# Reading an antibody interface with D-dopachrome decarboxylase

A lone phenylalanine sits among the glutamates, glutamines and prolines of a patch of helices and loops on our target, D-dopachrome decarboxylase from caridean shrimp. The binder is an antibody Fv. All structures and binding effects described here are computed predictions rather than measurements.

Target sequence: MPLVTLKTNISSEKIPSDFHVHFTKKLSEVMEKPQERISVTVETEKSMARGGSMDPVCELHIITIGFESKEKTLPLTQEITQYLAEQTGIPPLRIVIYITSVQPTHIGCNGRLMG

Starting design: VH: QVQLPESGPRLVKPSETLSLTCSVSGEGMINFLDLWTWIRQHPGKGLEWIGNIRIYGRPKYSPSLKTRLTISIDTSKNQFYLRLNSATAADTAVYYCARKKPVVTEKTLPLFEMDVWGQGTTVTVSS VL: DIVMTQSPLSLPVTPGEPASISCRSSQSLLLFLGRNALDWYLQKPGQSPQLLIYLASNRFSGVPDRFSGSGSGTYFTLKISRVEAEDVGVYYCMQSFHGPITFGQGTKVEIK

Predicted structure:
Amino acid sequence: MPLVTLKTNISSEKIPSDFHVHFTKKLSEVMEKPQERISVTVETEKSMARGGSMDPVCELHIITIGFESKEKTLPLTQEITQYLAEQTGIPPLRIVIYITSVQPTHIGCNGRLMG
Amino acid sequence: QVQLPESGPRLVKPSETLSLTCSVSGEGMINFLDLWTWIRQHPGKGLEWIGNIRIYGRPKYSPSLKTRLTISIDTSKNQFYLRLNSATAADTAVYYCARKKPVVTEKTLPLFEMDVWGQGTTVTVSS
Amino acid sequence: DIVMTQSPLSLPVTPGEPASISCRSSQSLLLFLGRNALDWYLQKPGQSPQLLIYLASNRFSGVPDRFSGSGSGTYFTLKISRVEAEDVGVYYCMQSFHGPITFGQGTKVEIK
């Protein structure tokens, strides 16, 4: 049950209307999780800076079960950084990925816990 | 300047394994985001992407070749490899290695582009 | 897989005349900021492919200004305003939007 939030200072009108769908597919492939268990939120037009610059930037927060070790988190970071750089035009140095691993007892859907 | 010479046997017998090495000269394999890529071109045909790999990453394979294909990398030797099992005449092609890396421009983003190609090596699969 | 379809597959030309090649994708290649994940390569006889145009419309370093790219979404065009003898070879479009990288079939440009 990945919960994924992308924050960026890019304007909402500059984003393809089907981006959420394609990003869900990419996340499903990279994380090996079913698309129906992935939620994607894109927050645009955020007031953001990195390194003191207001140039284009994005921060991605991935909340998921598993992904508790570098053997899993490094390939995820590599693949998604490339994807976001290609999609957004933001240099990899201005793409930050934050991964939070949670227990199944702390994610619920349809009135049930995942564990 | 980065160069990508391909090497390996130019004649492979049917059912045997096609094995190629791409040697990376110059600055070598440093960037974690670079994609070390194999592409082939059948006689009189177009280009076909075979797969790629990153340093410390998992390989990606063309779906049509996945069951026979292994791509691996040795950063200590600055080499990456192509291994295609159970070769057939249909695998006869020119094999290229290429580097796919970010291209930075003034106002456009890093897009991963194949900026360096090897010269290509012809592999013939025949009896 | 995203299917890339080029037209024409063979393009005989007379030096000094314009040339145009189209490329159609089975899915939209649209990125943020109106860009598209579509590149054009030229493979001259006996050479490795070389990048001409990236992001549908941007000339790569050292590419002459007689080459131009246009299009968005699912339909793209490469134009050569005045063909020169050195422009012969096979032109490929390529997408890197999603899934495996895929190329068009190639368009062979040759002097008639």
């Amino acid at each position: 049950m990945p919960l994924v939030t992308l924050k960026t200072n890019i304007s909402s009108e500059k984003i393809p209307s089907d981006f959420h769908v394609h990003f869900t597919k990419k996340l499903s492939e990279v994380m090996e999780k079913p698309q129906e268990r992935i939620s994607v939120t894109v927050e645009t037009e955020k007031s953001m800076a990195r390194g003191g610059s207001m140039d284009p930037v994005c921060e991605l927060h991935i909340i998921t079960i598993g992904f508790e070790s570098k053997e899993k988190t490094l390939p995820l970071t590599q693949e998604i950084t490339q994807y976001l750089a290609e999609q957004t035009g933001i240099p990899p140095l201005r793409i930050v990925i934050y991964i939070t691993s949670v227990q199944p007892t702390h994610i619920g859907c349809n009135g049930r816990l995942m564990g | 300047q980065v160069q990508l010479p391909e090497s390996g046997p130019r004649l492979v017998k049917p059912s045997e394994t096609l094995s190629l090495t791409c040697s990376v000269s110059g600055e070598g394999m440093i960037n974690f985001l670079d994609l070390w890529t194999w592409i082939r071109q059948h006689p009189g045909k177009g280009l076909e992407w075979i797969g790629n790999i990153r340093i410390y990453g998992r390989p990606k394979y063309s779906p049509s070749l996945k069951t026979r294909l292994t791509i691996s990398i040795d950063t200590s030797k600055n080499q990456f490899y192509l291994r295609l099992n159970s070769a057939t005449a249909a695998d006869t092609a020119v094999y290229y290695c290429a580097r796919k890396k970010p291209v930075v421009t003034e106002k456009t983003l890093p897009l991963f582009e194949m900026d360096v190609w090897g010269q290509g090596t012809t592999v013939t699969v025949s009896s | 897989d995203i299917v890339m379809t080029q037209s024409p597959l063979s393009l005989p030309v007379t030096p000094g005349e314009p040339a145009s090649i189209s490329c159609r994708s089975s899915q939209s290649l649209l990125l943020f900021l109106g860009r598209n994940a579509l590149d054009w390569y030229l493979q001259k006889p006996g050479q490795s492919p070389q990048l001409l145009i990236y992001l549908a419309s941007n000339r790569f370093s050292g590419v002459p200004d007689r080459f131009s790219g246009s299009g968005s979404g699912t339909y793209f065009t490469l134009k050569i305003s005045r063909v020169e003898a050195e422009d012969v070879g096979v032109y490929y479009c390529m997408q890197s939007f999603h899934g495996p990288i895929t190329f068009g079939q190639g368009t062979k440009v040759e002097i008639k």

Binder residues are marked heavy or light and numbered sequentially along each chain, not by an antibody scheme. Each round is compared with the running best, initially the starting design.

## Round 1

Are heavy p.Pro110Ala, heavy p.Phe112Leu and light p.Phe97Leu likely to make the binder stickier?

Result: No, likely less sticky. In CDR-H3, heavy Pro110 lies against the target loop from Gly89 to Pro92, whereas alanine offers only a backbone hydrogen bond to Gly89. Heavy Leu112 still meets target Gln82 and Glu86, while light residue 97 shifts from target His22 to Gln87. Trading rings for smaller side chains may loosen the fit, and the changes are dropped.

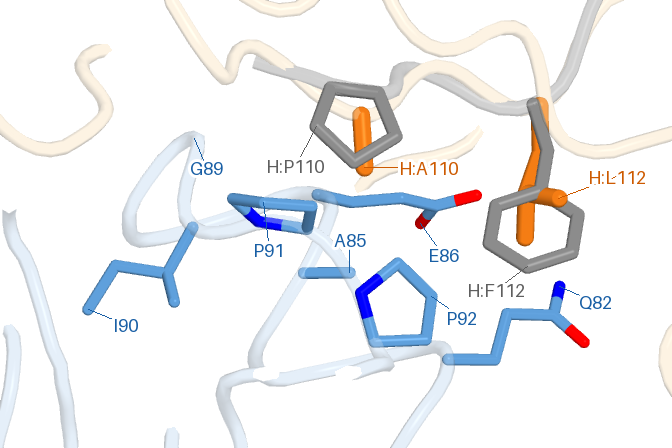
Heavy p.Pro110Ala and p.Phe112Leu beside target Gln82, Glu86 and Gly89 to Pro92, with old side chains gray, new ones orange and target residues blue. Here and below, any dashes link polar atoms that lie close in one sampled model; the discussion ignores those that don't recur across predictions.

## Round 2

Do heavy p.Arg54Tyr and p.Pro110Asp do anything to binding at all?

Result: Yes, they greatly weaken predicted binding and are discarded. Heavy Arg54, in CDR-H2, normally forms a salt bridge with target Glu79 and a hydrogen bond with Gln82. The variant cannot be placed reliably, so its contacts are unknown, but a charged aspartate may suit the nonpolar target loop poorly.

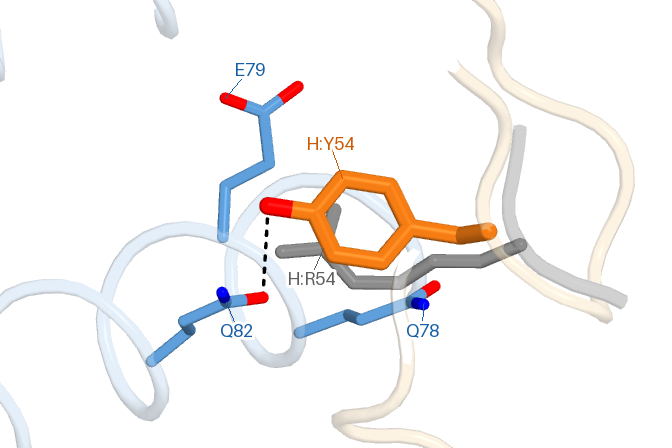
Heavy p.Arg54Tyr near target Gln78, Glu79 and Gln82.

## Round 3

Up, down or flat: how do heavy p.Arg54Tyr, p.Pro102Gly and p.Val104Ser affect binding?

Result: Up, by prediction, making this the running best. Heavy Tyr54 gives up the salt bridge but rests against target Glu79 and Gln82. Heavy positions 102 and 104 have no stable contact before or after, yet heavy Val103 between them now reaches target Pro92, perhaps because CDR-H3 settles differently. Since the same tyrosine appears here, the aspartate becomes the likelier culprit in round 2.

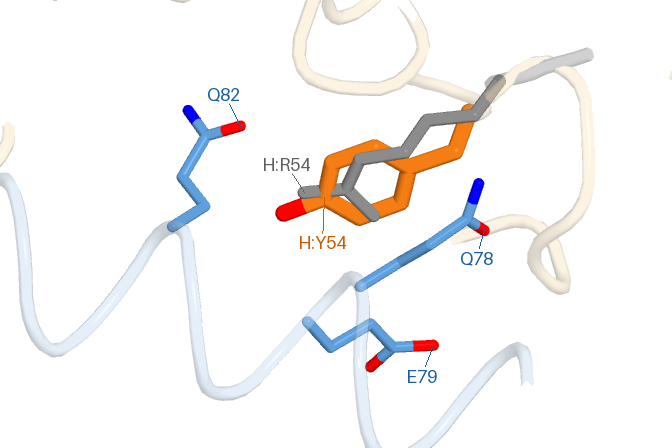
Heavy p.Arg54Tyr with target Gln78, Glu79 and Gln82.

## Round 4

Could heavy p.Arg58Lys and light p.Phe32Ala cost the binder some of its grip?

Result: Yes, the modelled grip loosens sharply, and neither is kept. Light Phe32, in CDR-L1, nestles among target Ile10, Ile15, Pro16, Phe19, Gln87 and Thr88. Alanine retains only the Thr88 contact and a backbone hydrogen bond to Gln87. Emptying this largely hydrophobic pocket is probably costly, although heavy Lys58 also loses the arginine's salt bridges to target Glu32 and Glu79.

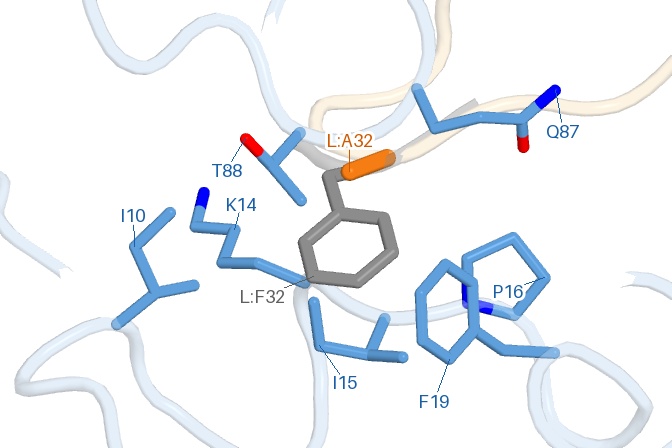
Light p.Phe32Ala among target Ile10, Ile15, Pro16, Phe19, Gln87 and Thr88.

## Round 5

Is heavy p.Val103Thr favourable or unfavourable for binding?

Result: Favourable, as computed, and it joins the running best. Valine leans on target Pro92, while threonine only grazes it, so the contacts do not explain the gain. A similarly sized but more polar side chain may simply suit this part of CDR-H3.

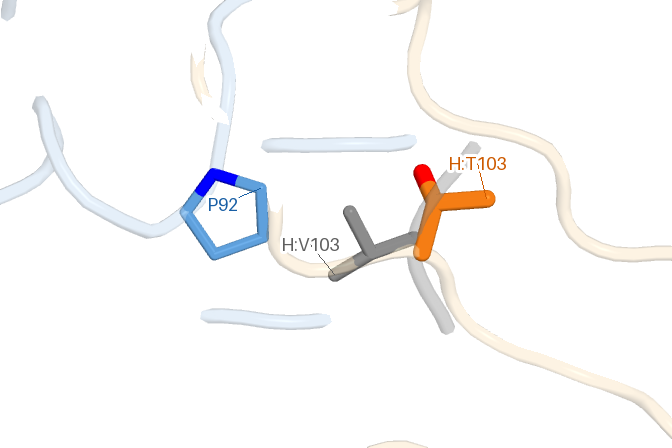
Heavy p.Val103Thr beside target Pro92.

## Round 6

Are heavy p.Tyr54Arg, light p.Leu30Tyr and light p.Ser96Arg likely to make the binder stickier?

Result: No, likely less sticky, so the running best stands. Heavy Arg54 regains its salt bridge to target Glu79 but lacks the tyrosine's hydrogen bond to Gln82. Light Arg96 pairs with target Glu86, and light Tyr30 touches target Pro16 as leucine does. Added salt bridges need not help, possibly because burying charges means stripping away their water.

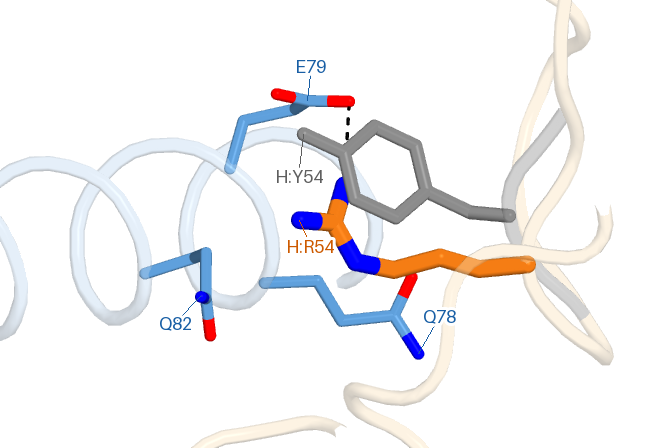
Heavy p.Tyr54Arg near target Gln78, Glu79 and Gln82.

## Round 7

Does heavy p.Phe112Arg do anything to binding at all?

Result: Yes, it weakens predicted binding and is dropped. Heavy Phe112 covers Gln82, Ala85 and Glu86 on a target helix, while arginine finds no lasting contact despite the nearby glutamate. This isolated change suggests that the surface suits a flat, nonpolar ring better than a flexible, charged side chain.

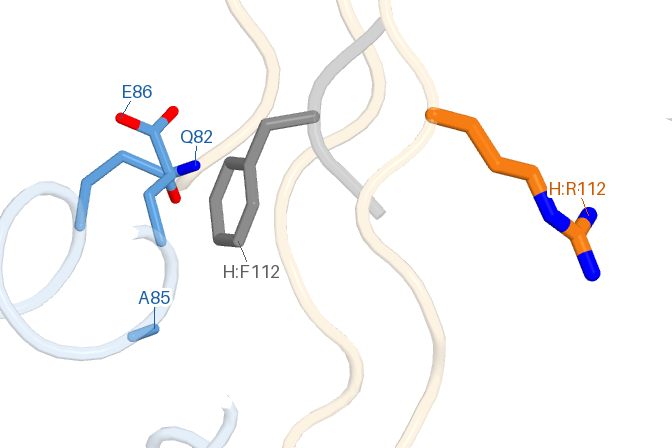
Heavy p.Phe112Arg beside target Gln82, Ala85 and Glu86.

## Round 8

Up, down or flat: how do heavy p.Tyr54Gly and light p.Ser96Gln affect binding?

Result: Roughly flat in the prediction, so the running best stays. Glycine loses the tyrosine's contacts with target Glu79 and Gln82, and light residue 96 still just brushes target Glu86. The ring seems dispensable, so any contribution of heavy position 54 in round 3 may come from removing arginine.

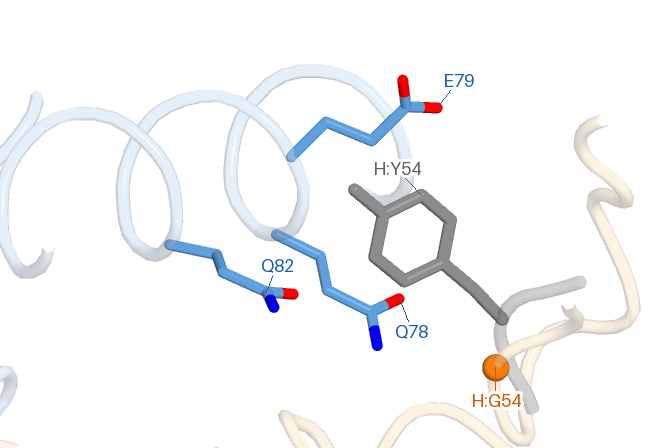
Heavy p.Tyr54Gly with target Gln78, Glu79 and Gln82.

## Round 9

Could heavy p.Leu33Ile and light p.Phe97Tyr cost the binder some of its grip?

Result: Yes, the computed grip loosens, and both are set aside. In CDR-H1, heavy Ile33 holds on to target Gln82 but loses Pro92, perhaps because isoleucine branches closer to the backbone. Light Tyr97 still meets target His22, though neighbouring light His98 slips off target Lys25. Either change could be responsible.

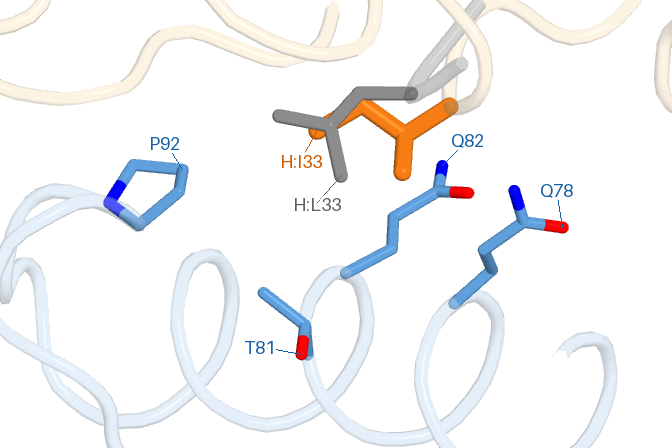
Heavy p.Leu33Ile near target Gln78, Thr81, Gln82 and Pro92.

## Round 10

Are heavy p.Tyr54Glu, p.Tyr56Val and p.Thr103Ile favourable or unfavourable for binding?

Result: Strongly unfavourable, by prediction, and none is kept. No trustworthy bound arrangement emerges, so we can reason only from the old contacts. Heavy Glu54 might repel target Glu79, and valine may fall short of target Leu74 and Gln78, which heavy Tyr56 reaches. Isoleucine also removes the hydroxyl added in round 5.

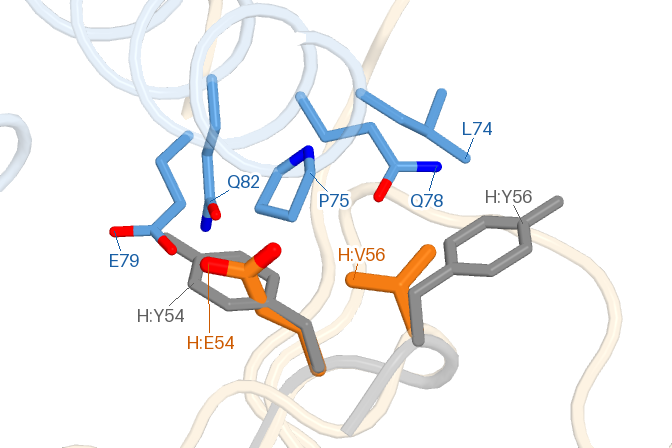
Heavy p.Tyr56Val and p.Tyr54Glu, laid onto the earlier design's pose, near target Leu74, Gln78, Glu79 and Gln82.

## Round 11

Are heavy p.Tyr56Phe, heavy p.Arg58Tyr and light p.Leu31Phe likely to make the binder stickier?

Result: No, likely far less sticky, so the running best holds. Heavy Arg58 bonds to the backbone of target Val30 and forms a salt bridge with Glu79, a charge pairing tyrosine cannot supply. Heavy position 56 also loses a hydroxyl, and light position 31 grows bulkier beside target Gln87. The variant's placement is too uncertain to show what matters most.

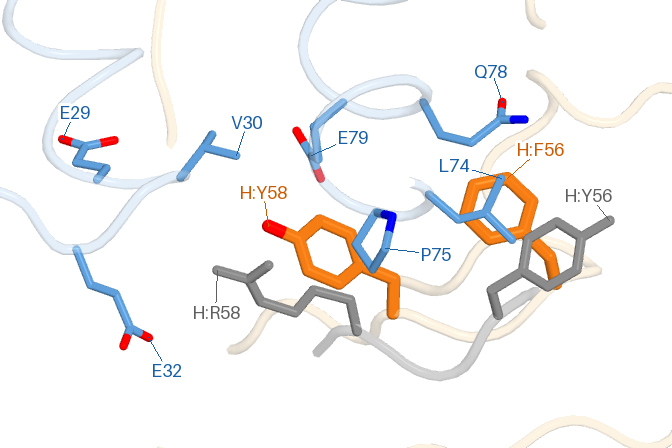
Heavy p.Arg58Tyr and p.Tyr56Phe near target Val30, Glu32, Leu74, Gln78 and Glu79.

## Round 12

Do heavy p.Tyr56Asn and light p.Ser96Thr do anything to binding at all?

Result: Yes, they strengthen predicted binding and are carried forward. Where heavy Tyr56 lies against target Leu74 and Gln78, asparagine hydrogen-bonds to Gln78 and Glu79. A small amide plausibly matches this polar helix face better. Light Thr96, like serine, hardly reaches target Glu86, though its share cannot be separated.

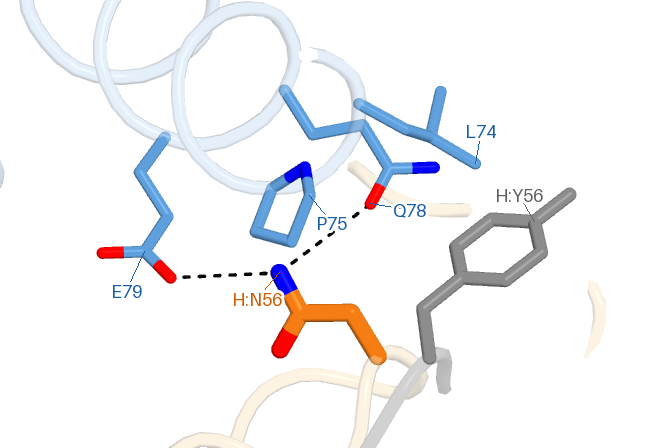
Heavy p.Tyr56Asn beside target Leu74, Pro75, Gln78 and Glu79.

## Round 13

Up, down or flat: how do heavy p.Lys100Arg, light p.Leu31Glu and light p.Phe32Arg affect binding?

Result: Far down in the prediction, and all are discarded. Without a dependable model of the complex, the new contacts are unknown. The heavy change preserves the charge that pairs with target Glu86, whereas both light changes replace nonpolar side chains with charged ones. Arginine at the pocket around target Phe19 is the leading suspect, consistent with round 4.

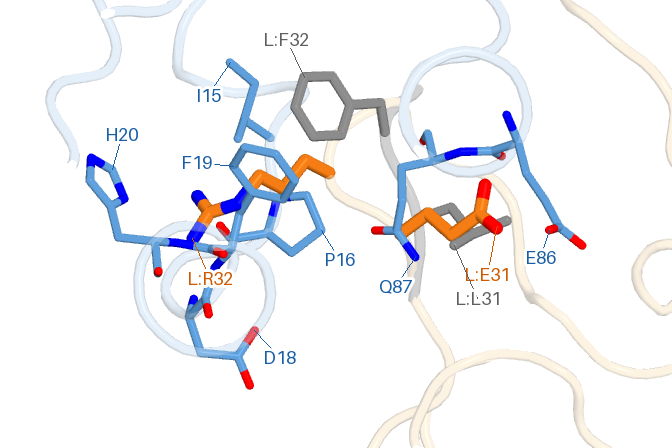
Light p.Phe32Arg and p.Leu31Glu, laid onto the earlier design's pose, near target Ile15, Pro16, Phe19 and Gln87.

## Round 14

Could heavy p.Phe32Tyr, light p.Leu31Lys and light p.Phe97Ile cost the binder some of its grip?

Result: Yes, the modelled grip loosens, leaving the running best in place. Heavy Tyr32 keeps target Gln78 but loses Thr81, light Ile97 loses target His22, and heavy Pro110 withdraws from target Ala85 and Ile90. New hydrogen bonds, including that from light Lys31 to the backbone of target Glu86, apparently fail to repay the lost packing.

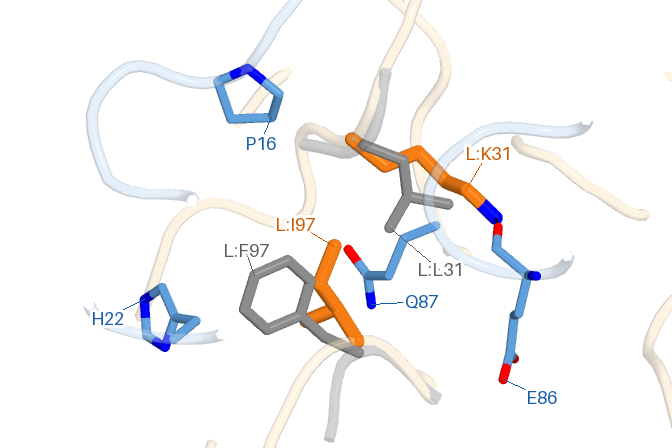
Light p.Leu31Lys and p.Phe97Ile near target Pro16, His22, Glu86 and Gln87.

## Round 15

Are heavy p.Lys60Tyr, heavy p.Lys100Arg and light p.Ile101Phe favourable or unfavourable for binding?

Result: Favourable, as computed, giving a new running best. In CDR-H2, heavy Tyr60 replaces a salt bridge to target Glu79 with a hydrogen bond and lies against Glu29 and Glu79. Heavy Arg100 preserves the bridge to target Glu86, and light position 101 has no settled contact either way. The tyrosine's broader footprint may explain the gain, but no variant isolates it.

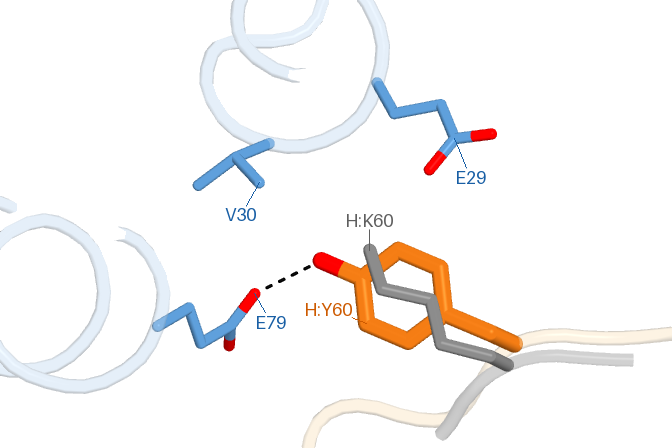
Heavy p.Lys60Tyr beside target Glu29, Val30 and Glu79.

## What the target wants

The overall best design comes from round 15 and is predicted to bind far better than the start, with a confidently modelled interface. It carries heavy p.Arg54Tyr, p.Tyr56Asn, p.Lys60Tyr, p.Lys100Arg, p.Pro102Gly, p.Val103Thr and p.Val104Ser, plus light p.Ser96Thr and p.Ile101Phe.

Final design: VH: QVQLPESGPRLVKPSETLSLTCSVSGEGMINFLDLWTWIRQHPGKGLEWIGNIYINGRPYYSPSLKTRLTISIDTSKNQFYLRLNSATAADTAVYYCARRKGTSTEKTLPLFEMDVWGQGTTVTVSS VL: DIVMTQSPLSLPVTPGEPASISCRSSQSLLLFLGRNALDWYLQKPGQSPQLLIYLASNRFSGVPDRFSGSGSGTYFTLKISRVEAEDVGVYYCMQTFHGPFTFGQGTKVEIK

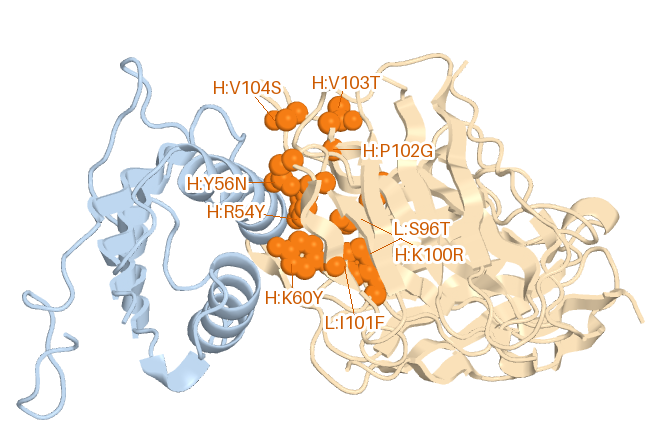
The whole final complex, with the target pale blue, the binder pale orange and side chains that differ from the start as orange spheres.

The predictions favour keeping nonpolar anchors: light Phe32 in the pocket by target Phe19, light Phe97 on target His22, heavy Phe112 on the helix around target Ala85, and heavy Leu33 and Pro110 along the target loop from Gly89 to Pro92.

Around target Gln78 and Glu79, they favour neutral hydrogen-bonding side chains at heavy 56 and 60, alongside heavy Arg58. Heavy 54 appears to accept tyrosine or glycine, heavy 100 keeps a positive charge facing target Glu86, and heavy 103 does better with threonine than valine.

They argue against shrinking or charging the anchors, placing an acid beside target Glu79, or adding arginine merely because a glutamate is near. Only heavy 103 and 112 are changed alone, so the other preferences remain inferences from combined changes.